A nanobody against restriction endonuclease subunit S

The starting design was a 123-residue nanobody that lay against restriction endonuclease subunit S from Periweissella fabalis, touching it with all three CDRs and part of the framework.

Target: MISISSGKRPPIKEDFQSKEYPIPIIGASKVMGWTNEELLNESILTIGRVGTHGIVQRFRIPVWVSDNSFVIKADYEEVVNQILRYKIDWSSLNRGSTQPLITQNDLKNVLVSLPNSNELKQYNSIAARITDFQFNIIKQVGSLEKLRDTLINKLI

Starting design: QVQLVETGGGLVQAGGSLRLSCVASGGISSFDRLGWFRQAPGKERDFVAGIKTSDGKLYYQDSVKGRFTISRDNAKNTVYLQMNSLKPEDTAVYYCKAENPKLGGDGGFYEVWGRGTLVTVSS

Structure prediction before any mutation:
């Protein structure tokens, strides 16, 4: 199952992260700013409506996704991630004359044609375990950096 | 890989001044946001001051507005924090941060933190 939806305008947008505004606002190709409310806190893919490159982003943290982006949720997320990043000619789907635009229907047409094979299911299972491991390493490095900083602060 | 190194911390009496420097080994011009954060003993790390590089706008937490000035020197790959009229509550480890969300793929953005410099303000 594949779900495609639009993001929403953020209720508040601050230019810098703070304790009051810790949630990133996800734009088409970058973090646009920071807010105090999450829209999503689950494993998602995002892709911008506006952009010449169809930049795919992936999140497993609390985020707000802006209305210039689509949110994609998929049972076979790893397969969908690979197809979106490496198998689509985004320039051929661009509808904008001055700013590139990609529609939700363009995405649906690409994604609905995906084969449902045992080989893709096995790929997705293996790739998901590798991705989970990668995310855990990122979290551990972040925790170790905080510990290092805490320890040095106690010594000086 | 970019590394940030803060210098300029130390012990100062209330009412005094310090200037913090943050040198980036890979340059600062590619980052969207440059800033200073601080962590007081027993507190969470929080925002102090920032520069948005696209338009050069400066941002300050209310508690430091008028006392602290953030600036940069692109030629020296350095971000500065001038701290005047220091108070005991400014005592913290000060961290430099650089953020470039355009380089994100997994995780959505790229950020770099320095290791921090201690500022102690005595009464």

Numbering is sequential along each chain rather than by an antibody scheme. Binder R33, F47, K52 and Y59 gathered around the target loop bearing D15 and F16. CDR3 reached across target K30, V31 and W34 to R58 and R85, while the framework also met target helix residues R148, D149 and N153. Nothing was measured in the lab; all structures and outcomes were computed. Each mutant was compared with the best design so far, the reference.

The first mutant, G50→P + K52→R, altered CDR2, where G50 grazed target F16 and K52 formed a salt bridge with target D15. Its predicted grip on the target loosened. It could not be placed confidently, so no contacts explained the loss. Since arginine keeps the charge, its shape or backbone strain from proline may have mattered.

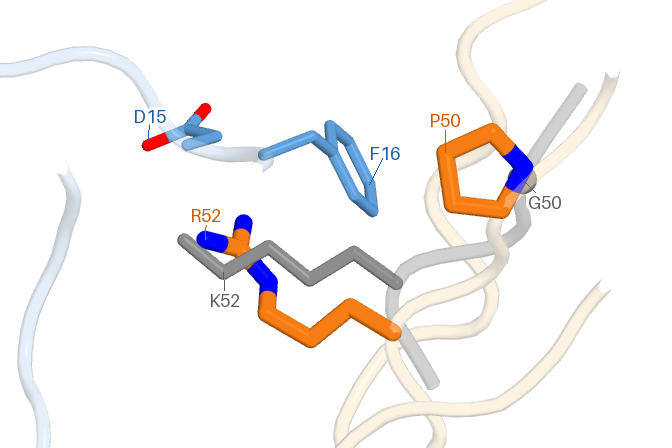
G50→P + K52→R beside target D15 and F16, with old side chains gray, new ones orange and target residues blue. Here and below, any dashes link polar atoms that lie close in one sampled model; the text follows the consensus of the predictions, so the two can differ.

L34→F + K52→E changed the same lysine and a CDR1 leucine at the fringe of target F16. Recognition was predicted to deteriorate, and no reliable pose emerged. Glutamate would plausibly repel target D15, though the bulkier phenylalanine could also have contributed.

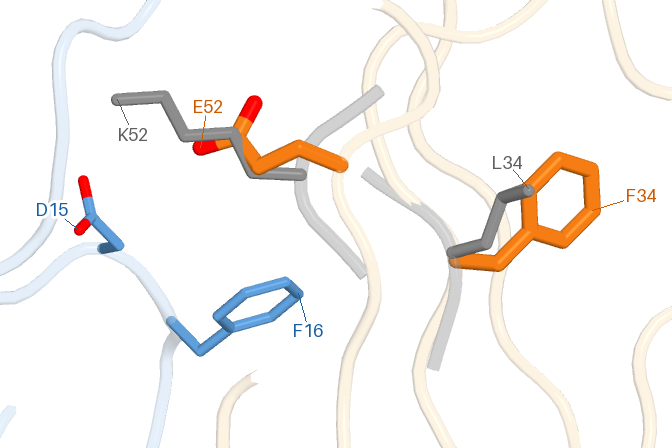
L34→F + K52→E laid onto the earlier pose, near target D15 and F16.

P101→D replaced a CDR3 proline resting on target K30. The computed effect on binding was favorable, and this became the reference. D101 packed against target K30 and V31 and made a main-chain hydrogen bond with V31, while binder L103 gained one with target S29. Bonds to target M32 and Q17 were lost. Proline lacks an amide hydrogen and restricts the backbone, so removing it probably let the loops pair.

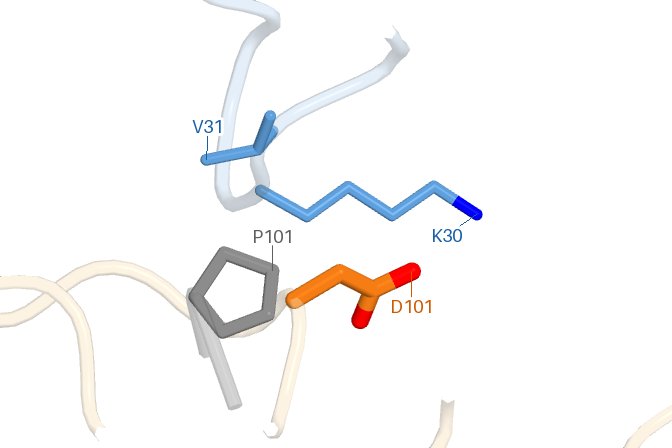
P101→D beside target K30 and V31.

Y59→M + G105→Y changed a tyrosine that hydrogen-bonded to target D15 and leaned on F16, and a glycine whose backbone bonded to target R58 and R85. The mutant was expected to bind far less avidly, and its placement was uncertain. Losing the hydroxyl or crowding the CDR3 turn could each have been responsible.

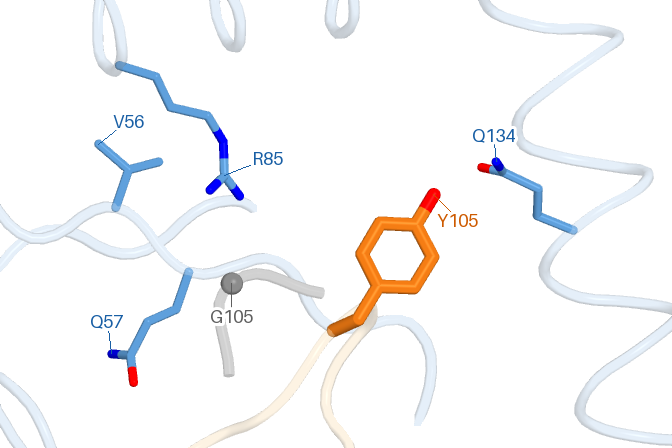
G105→Y laid onto the earlier pose, near target V56, Q57, R85 and Q134.

G107→N added a side chain where glycine made a main-chain bond with target R58. Relative to the reference, modelled binding deteriorated. Asparagine kept that bond and reached target I61 and F135, and binder D106 gained a salt bridge, but binder G105 lost its bond to target R85. These mixed changes did not readily explain the result.

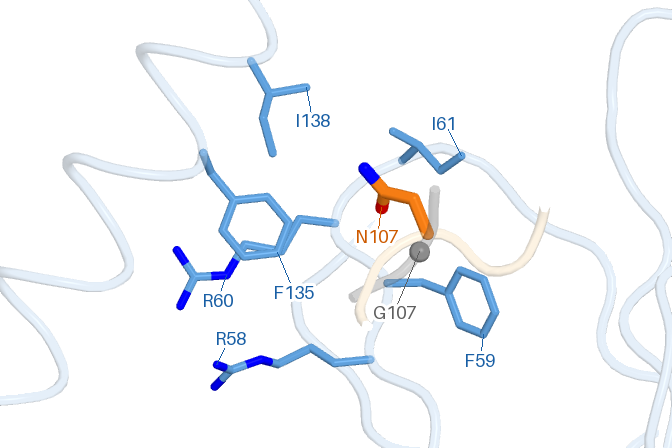
G107→N among target R58, I61 and F135.

K102→S + F109→P replaced a lysine skimming target S29 and K30 and a phenylalanine nestled against target P24, I26, V31 and I61. The prediction for this pair was unfavorable. P109 touched target V31 and W34 instead, and binder L103 and G105 lost their backbone bonds. S102 remained peripheral, so losing the ring from a hydrophobic patch seemed the likelier cause, although neither swap was tried alone.

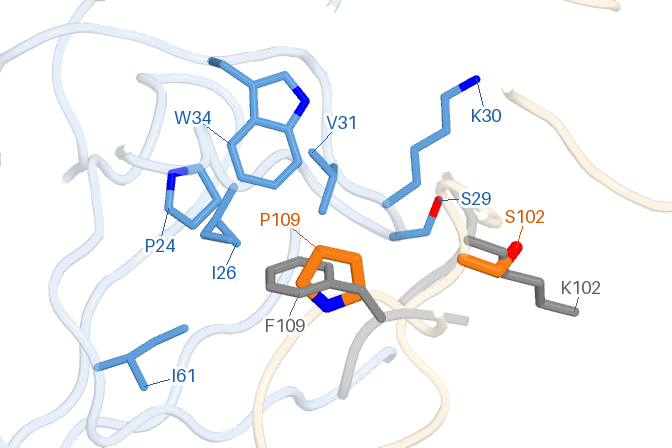
K102→S + F109→P with target P24, I26, S29, K30, V31, W34 and I61.

R33→G removed a CDR1 side chain that bonded to the backbone of target D15 and lay against F16. The modelled grip loosened greatly, leaving no dependable pose. The arginine probably helped anchor this target loop, and glycine may also have made CDR1 floppier.

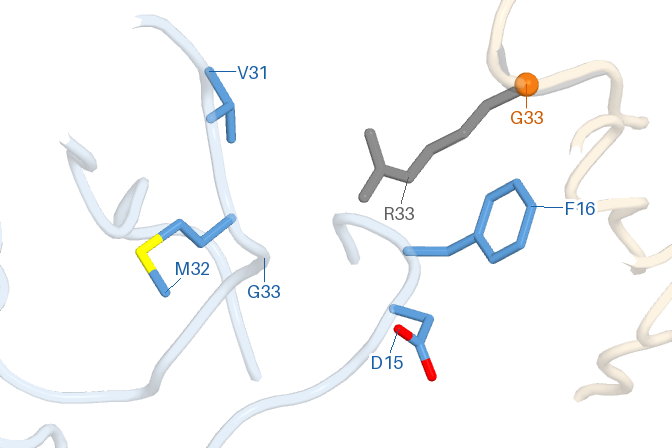
R33→G laid onto the earlier pose, near target D15, F16 and V31.

G107→L returned to the glycine paired with the backbone of target R58. Recognition was predicted to deteriorate sharply. The binder found no convincing seat; perhaps a branched, nonpolar side chain did not fit this turn.

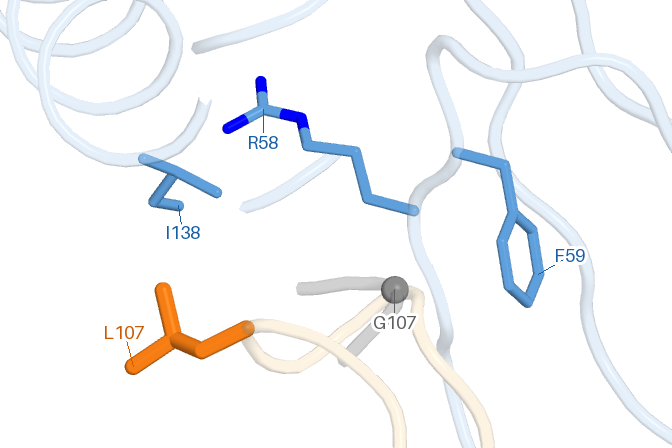
G107→L laid onto the earlier pose, near target R58, F59 and I138.

D101→M exchanged the aspartate lying on target K30 and V31. The effect on predicted binding was favorable, making this the reference. Methionine kept the main-chain bond with target V31 and extended onto W34, whose indole likely suited a flexible, nonpolar neighbor. Binder R33 gained a salt bridge to target D15, although binder G105 lost its bond with target R58.

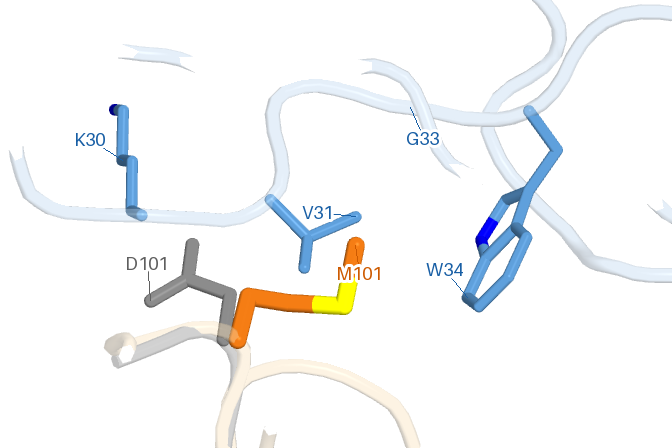
D101→M beside target K30, V31 and W34.

K102→W put a large ring in place of the lysine brushing target S29 and K30. The mutant was expected to bind much as before and was not kept. Tryptophan did settle against both residues, but covering that polar edge apparently offered little.

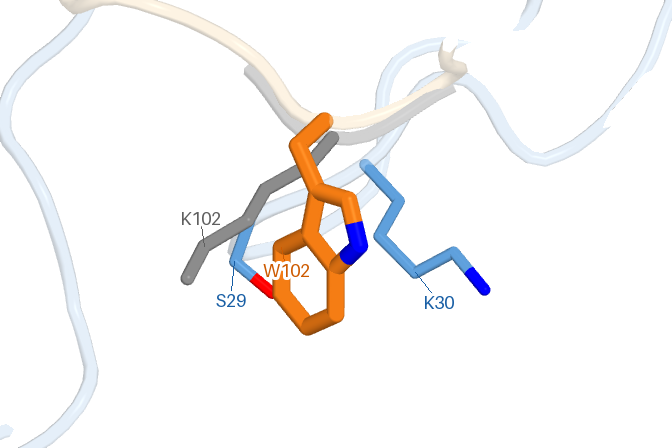
K102→W beside target S29 and K30.

I51→Q + L103→D changed an isoleucine just reaching target F16 and a leucine packed among target S29, K30, V31, Q57 and F59. Against the reference, computed binding deteriorated severely, with no trustworthy pose. Burying a charge in the leucine's partly hydrophobic site would be costly, though glutamine might also have disturbed CDR2.

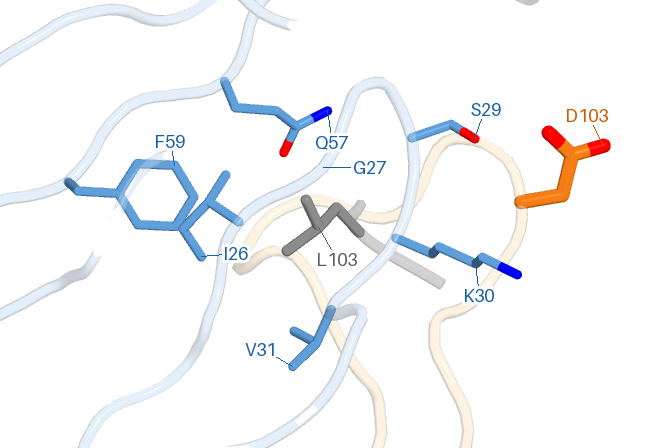
L103→D laid onto the earlier pose, near target I26, S29, V31 and F59.

G107→N was then made on the M101 background, where the glycine only brushed target R58 and F135. The prediction was essentially no effect, and the reference stood. Asparagine found no lasting contact. Its different showing from before suggested that this position depended on how the rest of CDR3 sat.

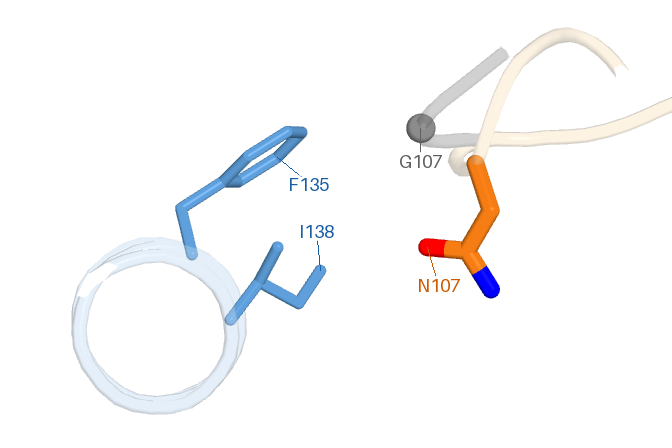
G107→N near target F135 and I138.

E99→M + G107→N combined that swap with replacement of a glutamate at the edge of target W34. The predicted grip tightened, and both swaps entered the reference. M99 packed on target W34, while N107 bonded to the backbones of target R58 and R60 and touched I61 and F135. Binder G104 and G105 gained bonds to target Q57 and R58, respectively. Since G107→N alone had been neutral, a nonpolar partner for the tryptophan probably mattered, either by itself or together with the asparagine.

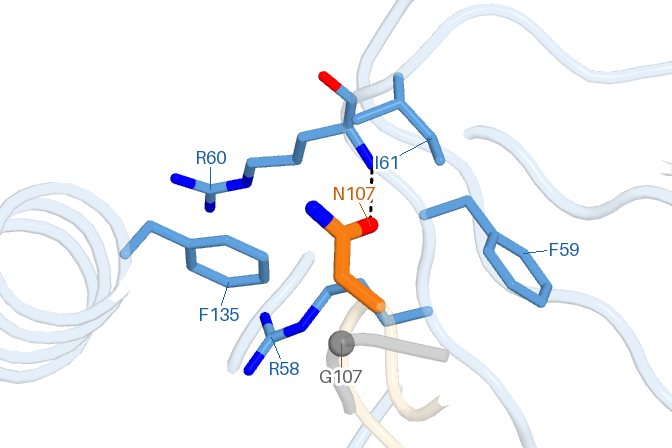
G107→N among target R58, R60, I61 and F135.

I51→M varied the CDR2 isoleucine that scarcely met target F16. Recognition was predicted to continue about unaltered, so the reference stayed. Methionine was just as marginal a contact, and small losses at binder K52 and G104 seemed to cost little.

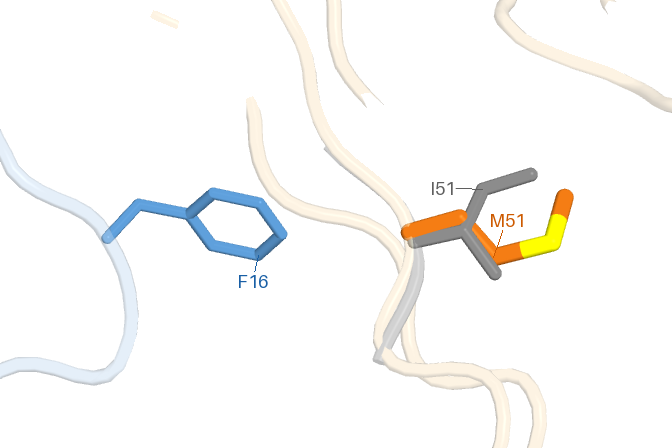
I51→M near target F16.

L103→I moved the branch point of the leucine contacting target I26, S29, K30, V31, Q57 and F59. The modelled effect on binding was neutral, and leucine was retained. Isoleucine kept the main-chain bond with target S29 and all the packing except against V31, suggesting that similar hydrophobic bulk sufficed.

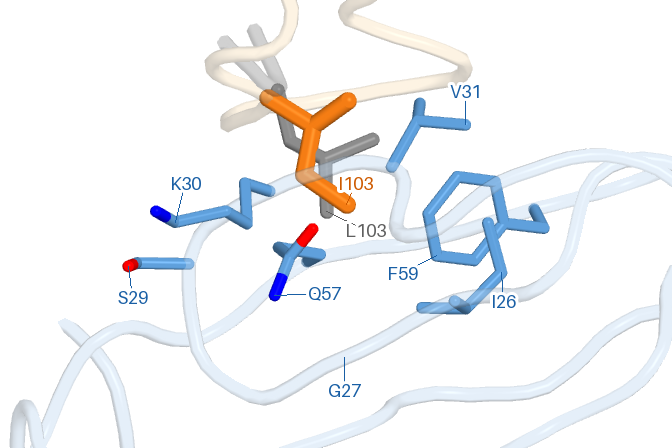
L103→I among target I26, S29, K30, V31, Q57 and F59.

I51→L revisited the isoleucine on the margin of target F16. The mutant was expected to bind about as avidly as the reference and was set aside. Leucine also hardly reached the target, consistent with this position contributing little directly.

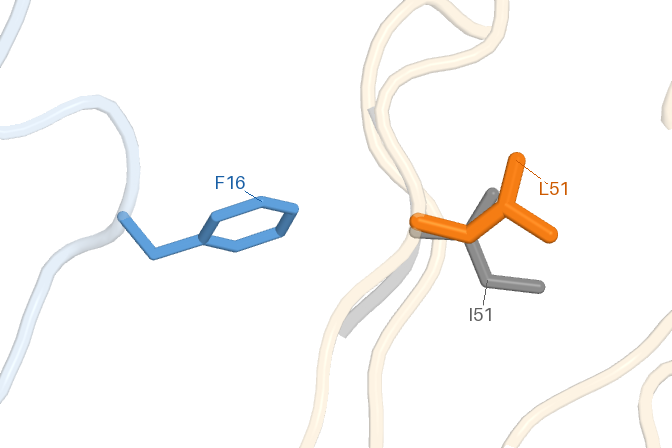
I51→L near target F16.

R33→Y + M101→F replaced the arginine bonded to target D15 and the methionine lying on target V31 and W34. Relative to the reference, predicted binding deteriorated markedly. Y33 touched target F16 but made no bonds to D15. F101 lay on target K30 and V31 without the W34 contact or the main-chain bond, and binder L103 lost its bond with target S29. The missing charge, the rigid ring in CDR3, or both could have been to blame.

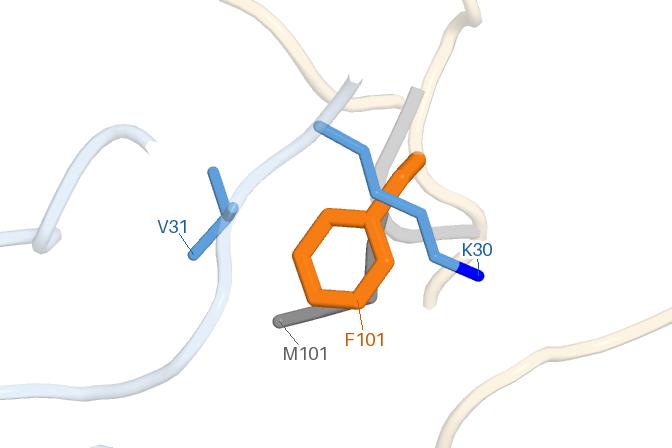
M101→F beside target K30 and V31, with the old binder laid onto the new pose.

D106→S shortened an aspartate that formed salt bridges with target R58 and R85 and touched F135. The computed result was unfavorable. Serine made only glancing contacts, and binder L103 lost part of its packing. The negative charge between the target arginines probably helped hold CDR3 in place.

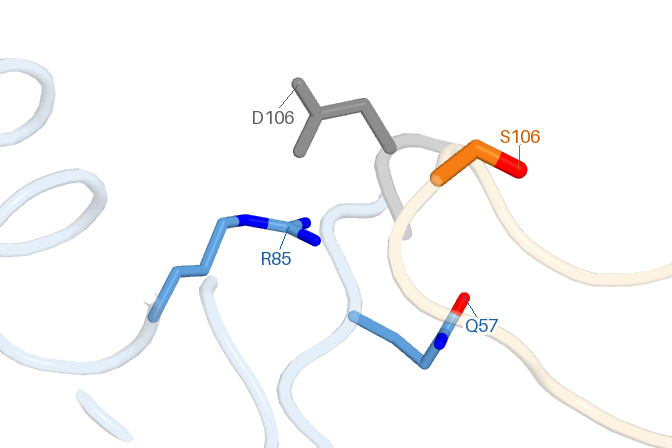
D106→S near target Q57 and R85, with the old binder laid onto the new pose.

The best design overall carried E99→M + P101→M + G107→N. It was predicted to bind far better than the start, with moderate confidence in the modelled interface.

Final design: QVQLVETGGGLVQAGGSLRLSCVASGGISSFDRLGWFRQAPGKERDFVAGIKTSDGKLYYQDSVKGRFTISRDNAKNTVYLQMNSLKPEDTAVYYCKAMNMKLGGDNGFYEVWGRGTLVTVSS

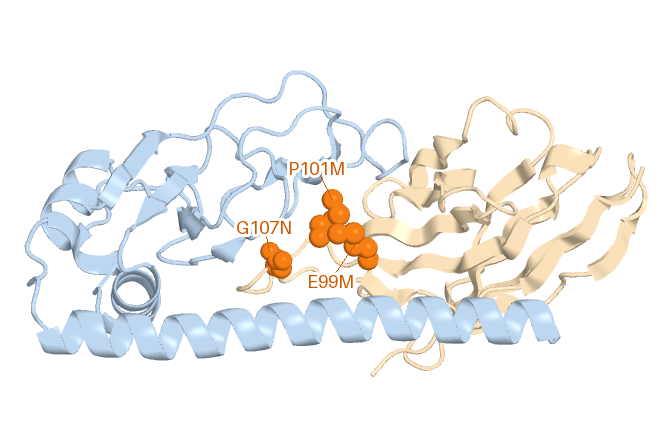
The final complex, with the target pale blue, the binder pale orange and side chains changed from the start as orange spheres.

The predictions favored a binder that held two neighboring parts of this target. At target D15 and F16, they favored keeping the binder's positive R33 and K52 and hydrogen-bonding Y59, though only R33 was changed alone. In CDR3, they favored flexible nonpolar side chains at 99 and 101 against target W34, a backbone at 101 free to pair with target V31, leucine or isoleucine at 103, and an acid at 106 between target R58 and R85. Binder G105 and F109 also looked worth keeping, on the evidence of paired swaps. Asparagine at 107 featured in an improvement only alongside M99, while tryptophan at 102 and conservative swaps at 51 changed little. The predictions argued against proline at 101, leucine at 107, removing the charge at 33 or 106 and, less certainly, an acid at 52 or 103.